# Designing a nanobody against a DUF952 protein

The target is a DUF952 domain-containing protein from Cyanophyceae.

Target sequence: MQIVFHIVARKETENRKSRAYYEPSSLLTEGFIHCSYLHQVCRVANLFYQGQTDLLLMEIDKTKIGCQVIDEDLYDSGETFPHVYGKIPWYAVIAVHEFPTNEDGTFNLPSSVVAK

Starting nanobody, numbered sequentially along the chain: EVQLVESGGGLVQAGGSLRLSCAASGSISRIIVMGWYRQAPGKQRVVVASITRRGIAIYSNSVKGRFTISRDNAKNTVYLQMNSLKPEDTAVYYCWLRDKNRKYYWGQGTQVTVSS

The predicted pose of the binder on its target:
Amino acid sequence: MQIVFHIVARKETENRKSRAYYEPSSLLTEGFIHCSYLHQVCRVANLFYQGQTDLLLMEIDKTKIGCQVIDEDLYDSGETFPHVYGKIPWYAVIAVHEFPTNEDGTFNLPSSVVAK
Amino acid sequence: EVQLVESGGGLVQAGGSLRLSCAASGSISRIIVMGWYRQAPGKQRVVVASITRRGIAIYSNSVKGRFTISRDNAKNTVYLQMNSLKPEDTAVYYCWLRDKNRKYYWGQGTQVTVSS
Repeated sequence: MQIVFHIVARKETENRKSRAYYEPSSLLTEGFIHCSYLHQVCRVANLFYQGQTDLLLMEIDKTKIGCQVIDEDLYDSGETFPHVYGKIPWYAVIAVHEFPTNEDGTFNLPSSVVAK
Repeated sequence: EVQLVESGGGLVQAGGSLRLSCAASGSISRIIVMGWYRQAPGKQRVVVASITRRGIAIYSNSVKGRFTISRDNAKNTVYLQMNSLKPEDTAVYYCWLRDKNRKYYWGQGTQVTVSS
């Protein structure tokens, strides 16, 4: 099983019971859904989500996504990220974790993701 | 400085077609995604379609099957072929792009009016 993670505002998940797919506005505005492998999650959060609250971390079975997933470095960051070129079926989502913001606006991996 | 210039808008009867184009010029960093927003009178601006460097197109549900977005990377130009137009498509249409520095640019817009 190959796992990717997606950082999302809670409000973007509120349609889960009424929709077969996760289809965030960023799919249209970015052209893809940005995901991260486990080791990339906190770096992405600390670079792009600093100080943001009420976030969730979606744990996704990459093999169940269905549409094209490309590991690429579009923004010259120095590493590739998995980009999903379509909507993600909710059945591909294994778990949705709370992703709390530290007092200084930074992030750590939630304990629900770390199996220790 | 990046400039976006739209063209191809106008008045058309319901069921008709229009083709919008938008050329980007100036000091252009690598363009990651290009697309179109529209804004109807008294409404918020909404995304209509986007297309990535790889040619992967994403559409809003309201236009899927009727509109086709395409892109000429050599000319830094994006097109929107609008078929089966409806009065609900009446809006100012703005092209936009996002570059490798994650910065958005948008044009001044072109009016599309669809009469019943």

All structures and outcomes here come from computer predictions, not measurements.

## Round 1: R102F

Problem: Could R102F, in CDR3, cost the nanobody some of its grip on the target?

Solution: Yes, the predicted grip loosens greatly, so the starting design remains the parent, meaning the best so far. The nanobody's Arg102 lies against target Phe48 and Tyr75. Phenylalanine might seem a natural neighbor for these rings, but the variant has no reliable binding position. Arginine's reach or charge may matter.

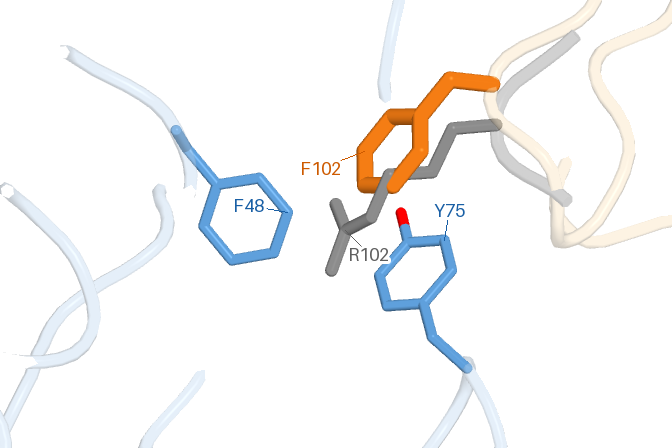
R102F beside target Phe48 and Tyr75, with the old side chain gray, the new one orange and target residues blue. Here and below, any dashes link polar atoms that lie close in one sampled model; a bond that most other predictions lack is treated as absent in the text.

## Round 2: D99Q+R102S+Y104L

Problem: Does the CDR3 variant D99Q+R102S+Y104L bind less or more avidly than the parent?

Solution: Less avidly, by prediction. In the parent, Asp99 grazes target Tyr75, Arg102 meets the two target rings, and Tyr104 hydrogen-bonds to the backbone of target Thr29. The variant cannot be placed dependably, and no single mutation can be blamed.

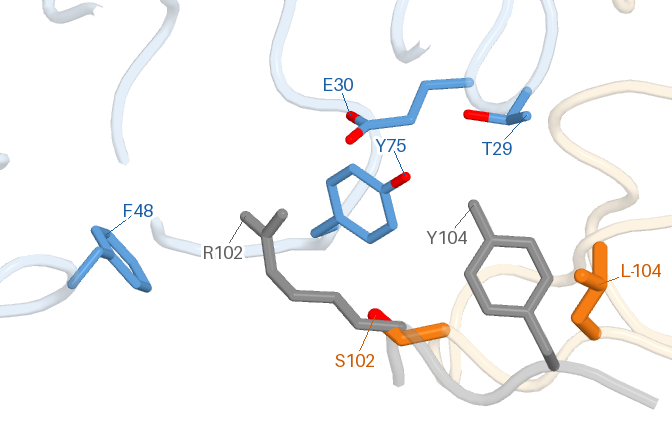
R102S and Y104L with target Thr29, Glu30, Phe48 and Tyr75.

## Round 3: R102I

Problem: What consequence does R102I have for binding?

Solution: Predicted binding becomes much weaker. Arg102's contacts with target Phe48 and Tyr75 give way to an uncertain arrangement. With isoleucine faring like phenylalanine, hydrophobicity alone seems insufficient here.

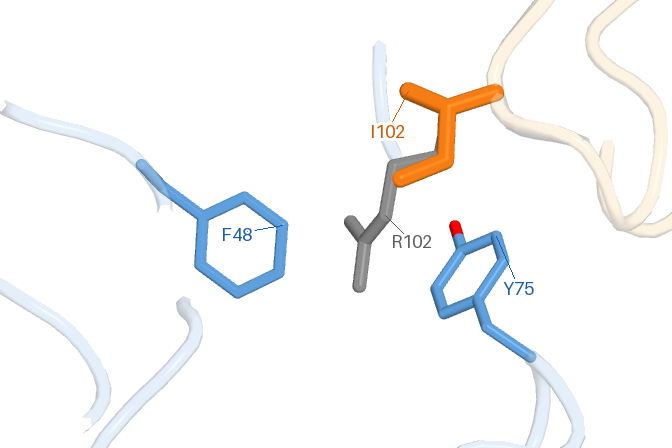
R102I beside target Phe48 and Tyr75.

## Round 4: I32Y

Problem: What's I32Y, in CDR1, likely to do to binding?

Solution: Likely diminish it sharply. The parent's Ile32 rests on Leu74 and Tyr75 in a target loop. With tyrosine, no trustworthy complex emerges, perhaps because the ring is too bulky for this spot.

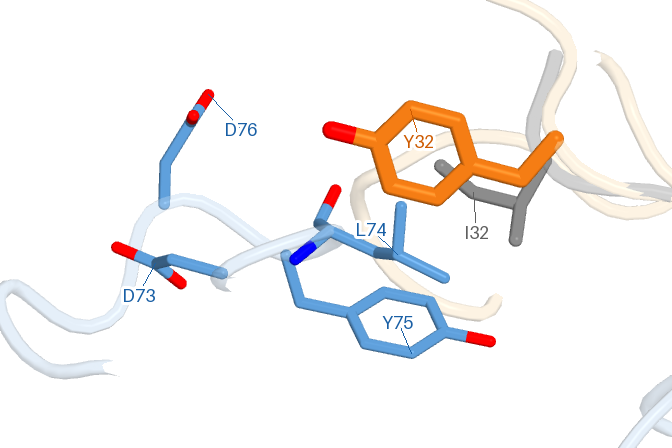
I32Y, laid onto the parent's pose, with target Asp73, Leu74, Tyr75 and Asp76.

## Round 5: V33M+R102F

Problem: Could V33M+R102F, in CDR1 and CDR3, loosen the nanobody's hold?

Solution: Yes, the modelled hold loosens. The parent's Val33 touches target Glu30, and Arg102 the two rings, but the variant's contacts are uncertain. R102F was harmful alone, and the structures do not explain why the loss is milder with Met33.

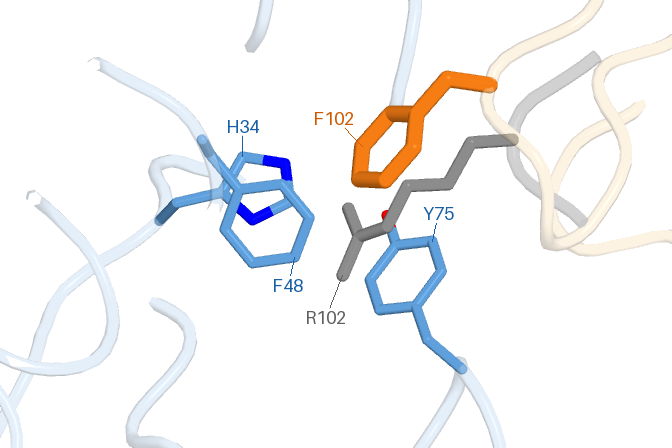
R102F with target His34, Phe48 and Tyr75.

## Round 6: R30S+V33I+K100R

Problem: Is R30S+V33I+K100R, spanning CDR1 and CDR3, a less or more avid binder than the parent?

Solution: Less avid, as computed. The parent's Arg30 and Lys100 both form salt bridges with target Asp76, Arg30 also hydrogen-bonds to the target's Leu74 backbone, and Val33 meets target Glu30. The variant has no well-defined placement. Serine removes a charge while the other mutations are conservative, but their effects cannot be separated here.

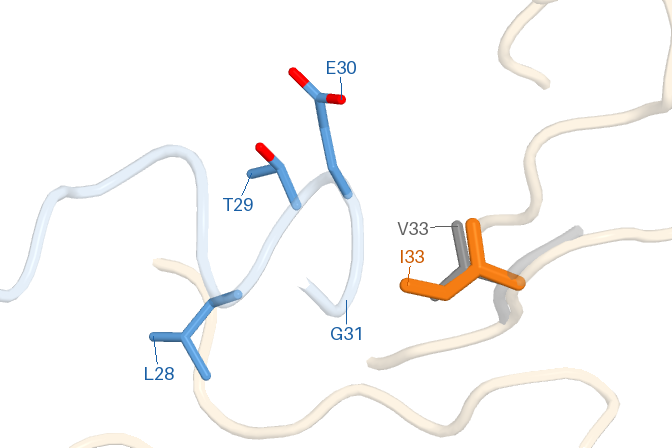
V33I with target Leu28, Thr29, Glu30 and Gly31.

## Round 7: Y104Q

Problem: How does Y104Q, in CDR3, affect binding?

Solution: Predicted binding becomes stronger, and this variant becomes the parent. Gln104 gives up tyrosine's hydrogen bond to the backbone of target Thr29 and makes no lasting contact. The nanobody's Arg98 bonds to that backbone instead. This handover may offset the loss, though it does not clearly explain the gain.

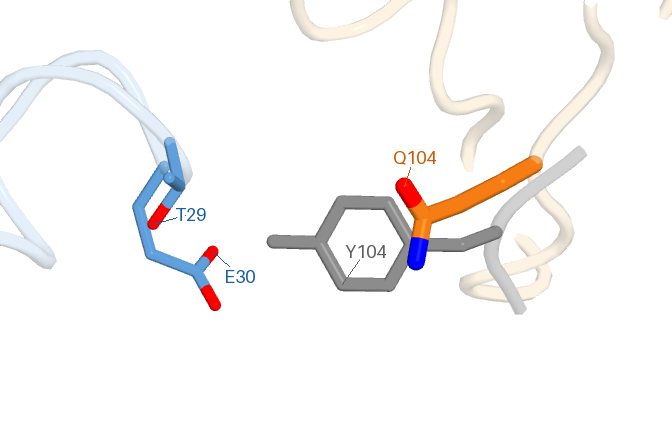
Y104Q near target Thr29 and Glu30.

## Round 8: R30S

Problem: What's R30S, in CDR1, likely to do on its own?

Solution: Likely diminish binding. Ser30 keeps neither the salt bridge to target Asp76 nor the hydrogen bond to the target's Leu74 backbone, and the nanobody's Val33 loses touch with target Glu30. Gripping this acidic loop seems to require a long, positive side chain.

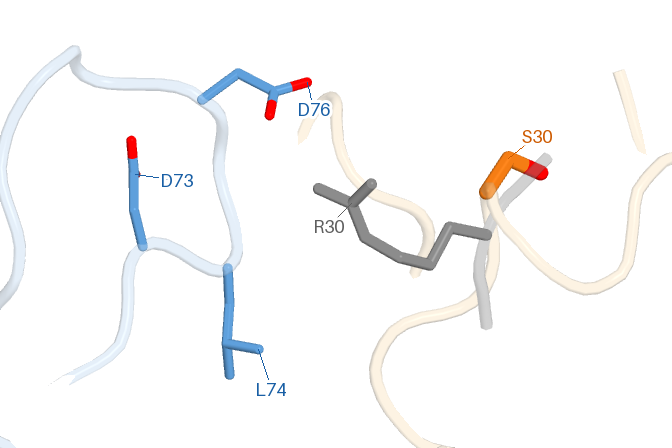
R30S with target Asp73, Leu74 and Asp76.

## Round 9: R30Y+R102K

Problem: Could R30Y+R102K, in CDR1 and CDR3, cost the nanobody some grip?

Solution: Yes, the predicted grip loosens severely. The parent's Arg30 holds target Leu74 and Asp76, while Arg102 leans on target Tyr75. The variant yields no credible arrangement. Tyrosine cannot form a salt bridge, and lysine lacks arginine's flat tip, so either could contribute.

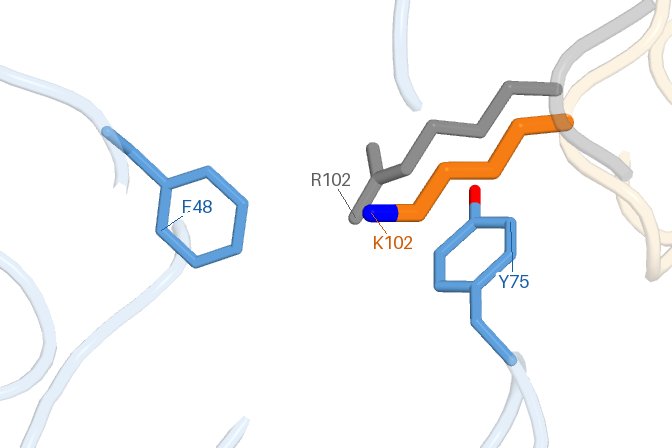
R102K beside target Phe48 and Tyr75.

## Round 10: I58D

Problem: Does I58D, in CDR2, make binding less or more avid?

Solution: Predicted avidity is about equal, and the parent stays. Ile58 covers target Leu27, Leu28 and Gly31, whereas Asp58 retains only Leu28 and approaches the like-charged target Glu23. Meanwhile, the nanobody's Lys64 is no longer close to target Lys87. That relief may help compensate, but the contacts leave this tolerance largely unexplained.

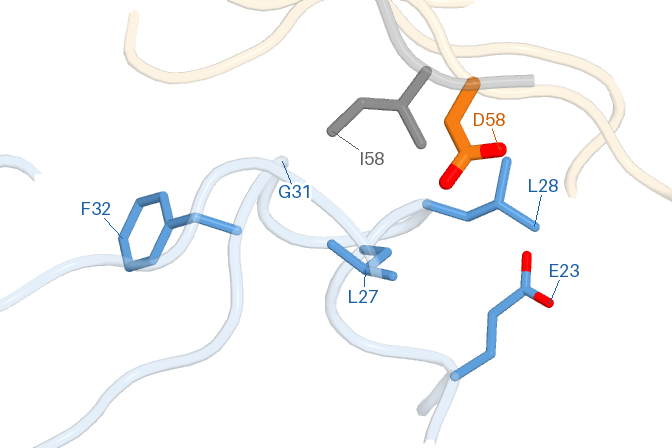
I58D with target Glu23, Leu27, Leu28, Gly31 and Phe32.

## Round 11: R54H

Problem: What consequence does R54H, in CDR2, have for binding?

Solution: Computed binding becomes stronger, and R54H joins the parent. Arg54 touches Ile70 and forms a salt bridge with Glu72, both on a target strand. His54 hydrogen-bonds to Glu72 and nestles against target Ile70, Glu72 and Tyr85. A compact polar ring apparently suits this site better than a long, charged chain.

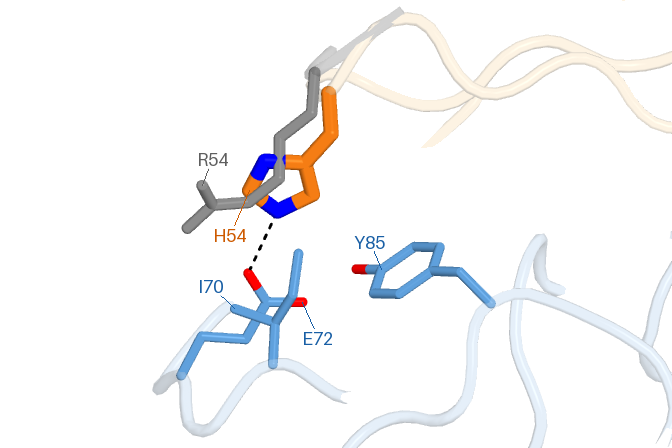
R54H with target Ile70, Glu72 and Tyr85.

## Round 12: I58L+R98K

Problem: What's I58L+R98K, in CDR2 and CDR3, likely to do to binding?

Solution: Likely enhance it, and both mutations are carried forward. Leu58 covers target Leu27, Leu28 and Gly31, as isoleucine did. Lys98 preserves the salt bridge to target Glu30 but drops the bond to the target's Thr29 backbone. The nanobody's Val33 gains contact with target Gly31, while His54 stops packing against target Glu72. These small shifts do not reveal which mutation helps.

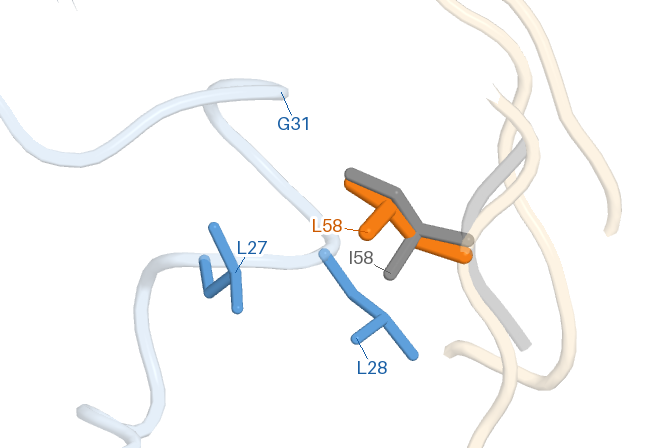
I58L with target Leu27, Leu28 and Gly31.

## Round 13: Y59F

Problem: Could Y59F, in CDR2, weaken the nanobody's grip?

Solution: No, the expected grip stays about as before, and the parent is retained. Either ring only brushes target Leu28, so the hydroxyl probably contributes little.

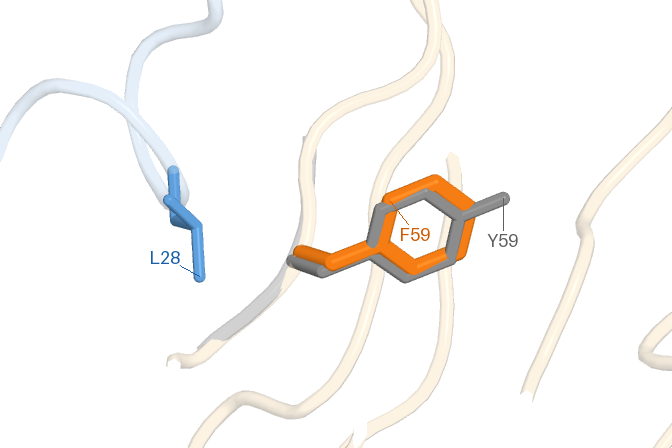
Y59F near target Leu28.

## Round 14: V33K

Problem: Does the CDR1 variant V33K bind less or more avidly than the parent?

Solution: Far less avidly, by prediction. Val33 sits against target Glu30 and Gly31. Lysine might seem a good partner for the glutamate, yet the variant has no convincing placement. The space may be too tight for a long, charged side chain.

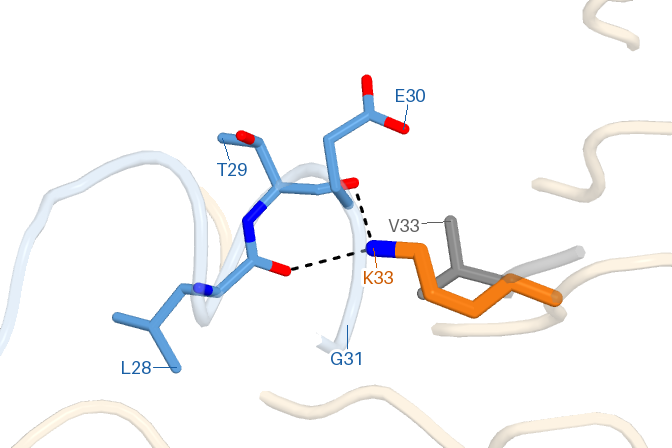
V33K with target Leu28, Thr29, Glu30 and Gly31.

## Round 15: I32V+T52V+Q104Y

Problem: How does I32V+T52V+Q104Y, with one mutation in each CDR, affect binding?

Solution: Modelled binding becomes stronger, and all three enter the parent. Val32 keeps isoleucine's contacts with target Leu74 and Tyr75. Val52, a nonpolar counterpart of threonine, adds target Leu74 to Gly31 and Tyr85. Where Gln104 had no steady partner, the restored Tyr104 lies against target Thr29 and hydrogen-bonds to its backbone and to target Glu30.

Elsewhere, the nanobody's Ser50 and Trp96 settle against target Leu28, and His54 gains a hydrogen bond to target Tyr85. Its Val33, Val47 and His54 lose contact with target Gly31, Thr29 and Ile70, respectively. The credit belongs to the combination. Given round 7, tyrosine's value may depend on its neighbors, since Arg98 had competed for the same backbone before becoming lysine.

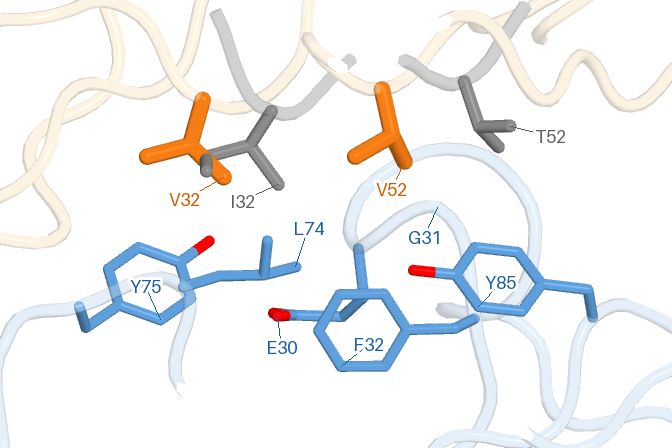
T52V and I32V with target Glu30, Gly31, Phe32, Leu74, Tyr75 and Tyr85.

## Round 16: S50M

Problem: What's S50M, in CDR2, likely to do to binding?

Solution: Likely diminish it greatly, so the parent stays. Ser50 touches target Leu28 and hydrogen-bonds to its backbone. Met50 touches target Leu28 and Gly31 but loses that bond. The nanobody's Val33, Val52 and Trp96 part from target Glu30, Gly31 and Leu28, respectively. New contacts, from its Ile56 to target Ile70 and its Lys100 to target Asp76, do not compensate. Methionine's bulk probably disturbs a close fit.

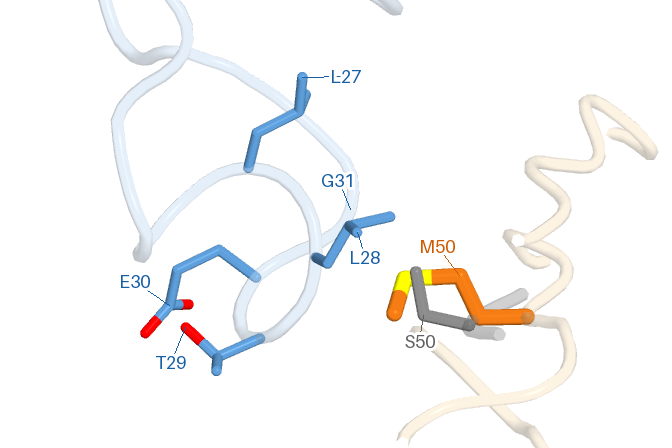
S50M with target Leu27, Leu28, Thr29, Glu30 and Gly31.

## The resulting design

The best design comes from round 15 and differs from the start by I32V+T52V+R54H+I58L+R98K. It is predicted to bind far better than the start, with a confidently modelled interface.

Final sequence: EVQLVESGGGLVQAGGSLRLSCAASGSISRIVVMGWYRQAPGKQRVVVASIVRHGIALYSNSVKGRFTISRDNAKNTVYLQMNSLKPEDTAVYYCWLKDKNRKYYWGQGTQVTVSS

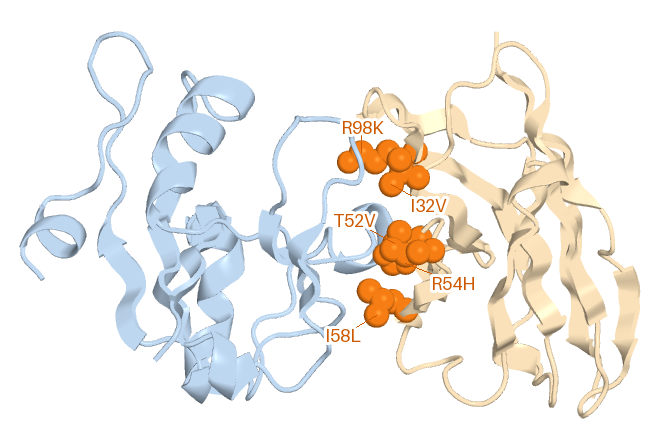
The final complex, with the target pale blue, the nanobody pale orange and side chains that differ from the start as orange spheres.

## What this target wants

Along the target's Leu27 to Glu30 helix, the predictions favor a small hydrogen-bonding Ser50, compact Val33 and a positive residue at nanobody position 98 to pair with target Glu30. The nanobody's Val47, Leu58 and Trp96 surround target Leu28, although position 58 is tolerant. Tyr104 supplies hydrogen bonds in the final combination but is not favored in every setting.

At the target's Leu74 to Asp76 loop, the predictions favor Arg30 for the acid, a modest aliphatic side chain at nanobody position 32, and Arg102 against target Tyr75 and Phe48. Around target Tyr85, they favor the nonpolar Val52 and Ile56, with His54 also bonding to target Glu72.

They argue against replacing Arg30 or Arg102, or putting bulky side chains at nanobody positions 32, 33 and 50, even when a nearby ring or opposite charge looks inviting.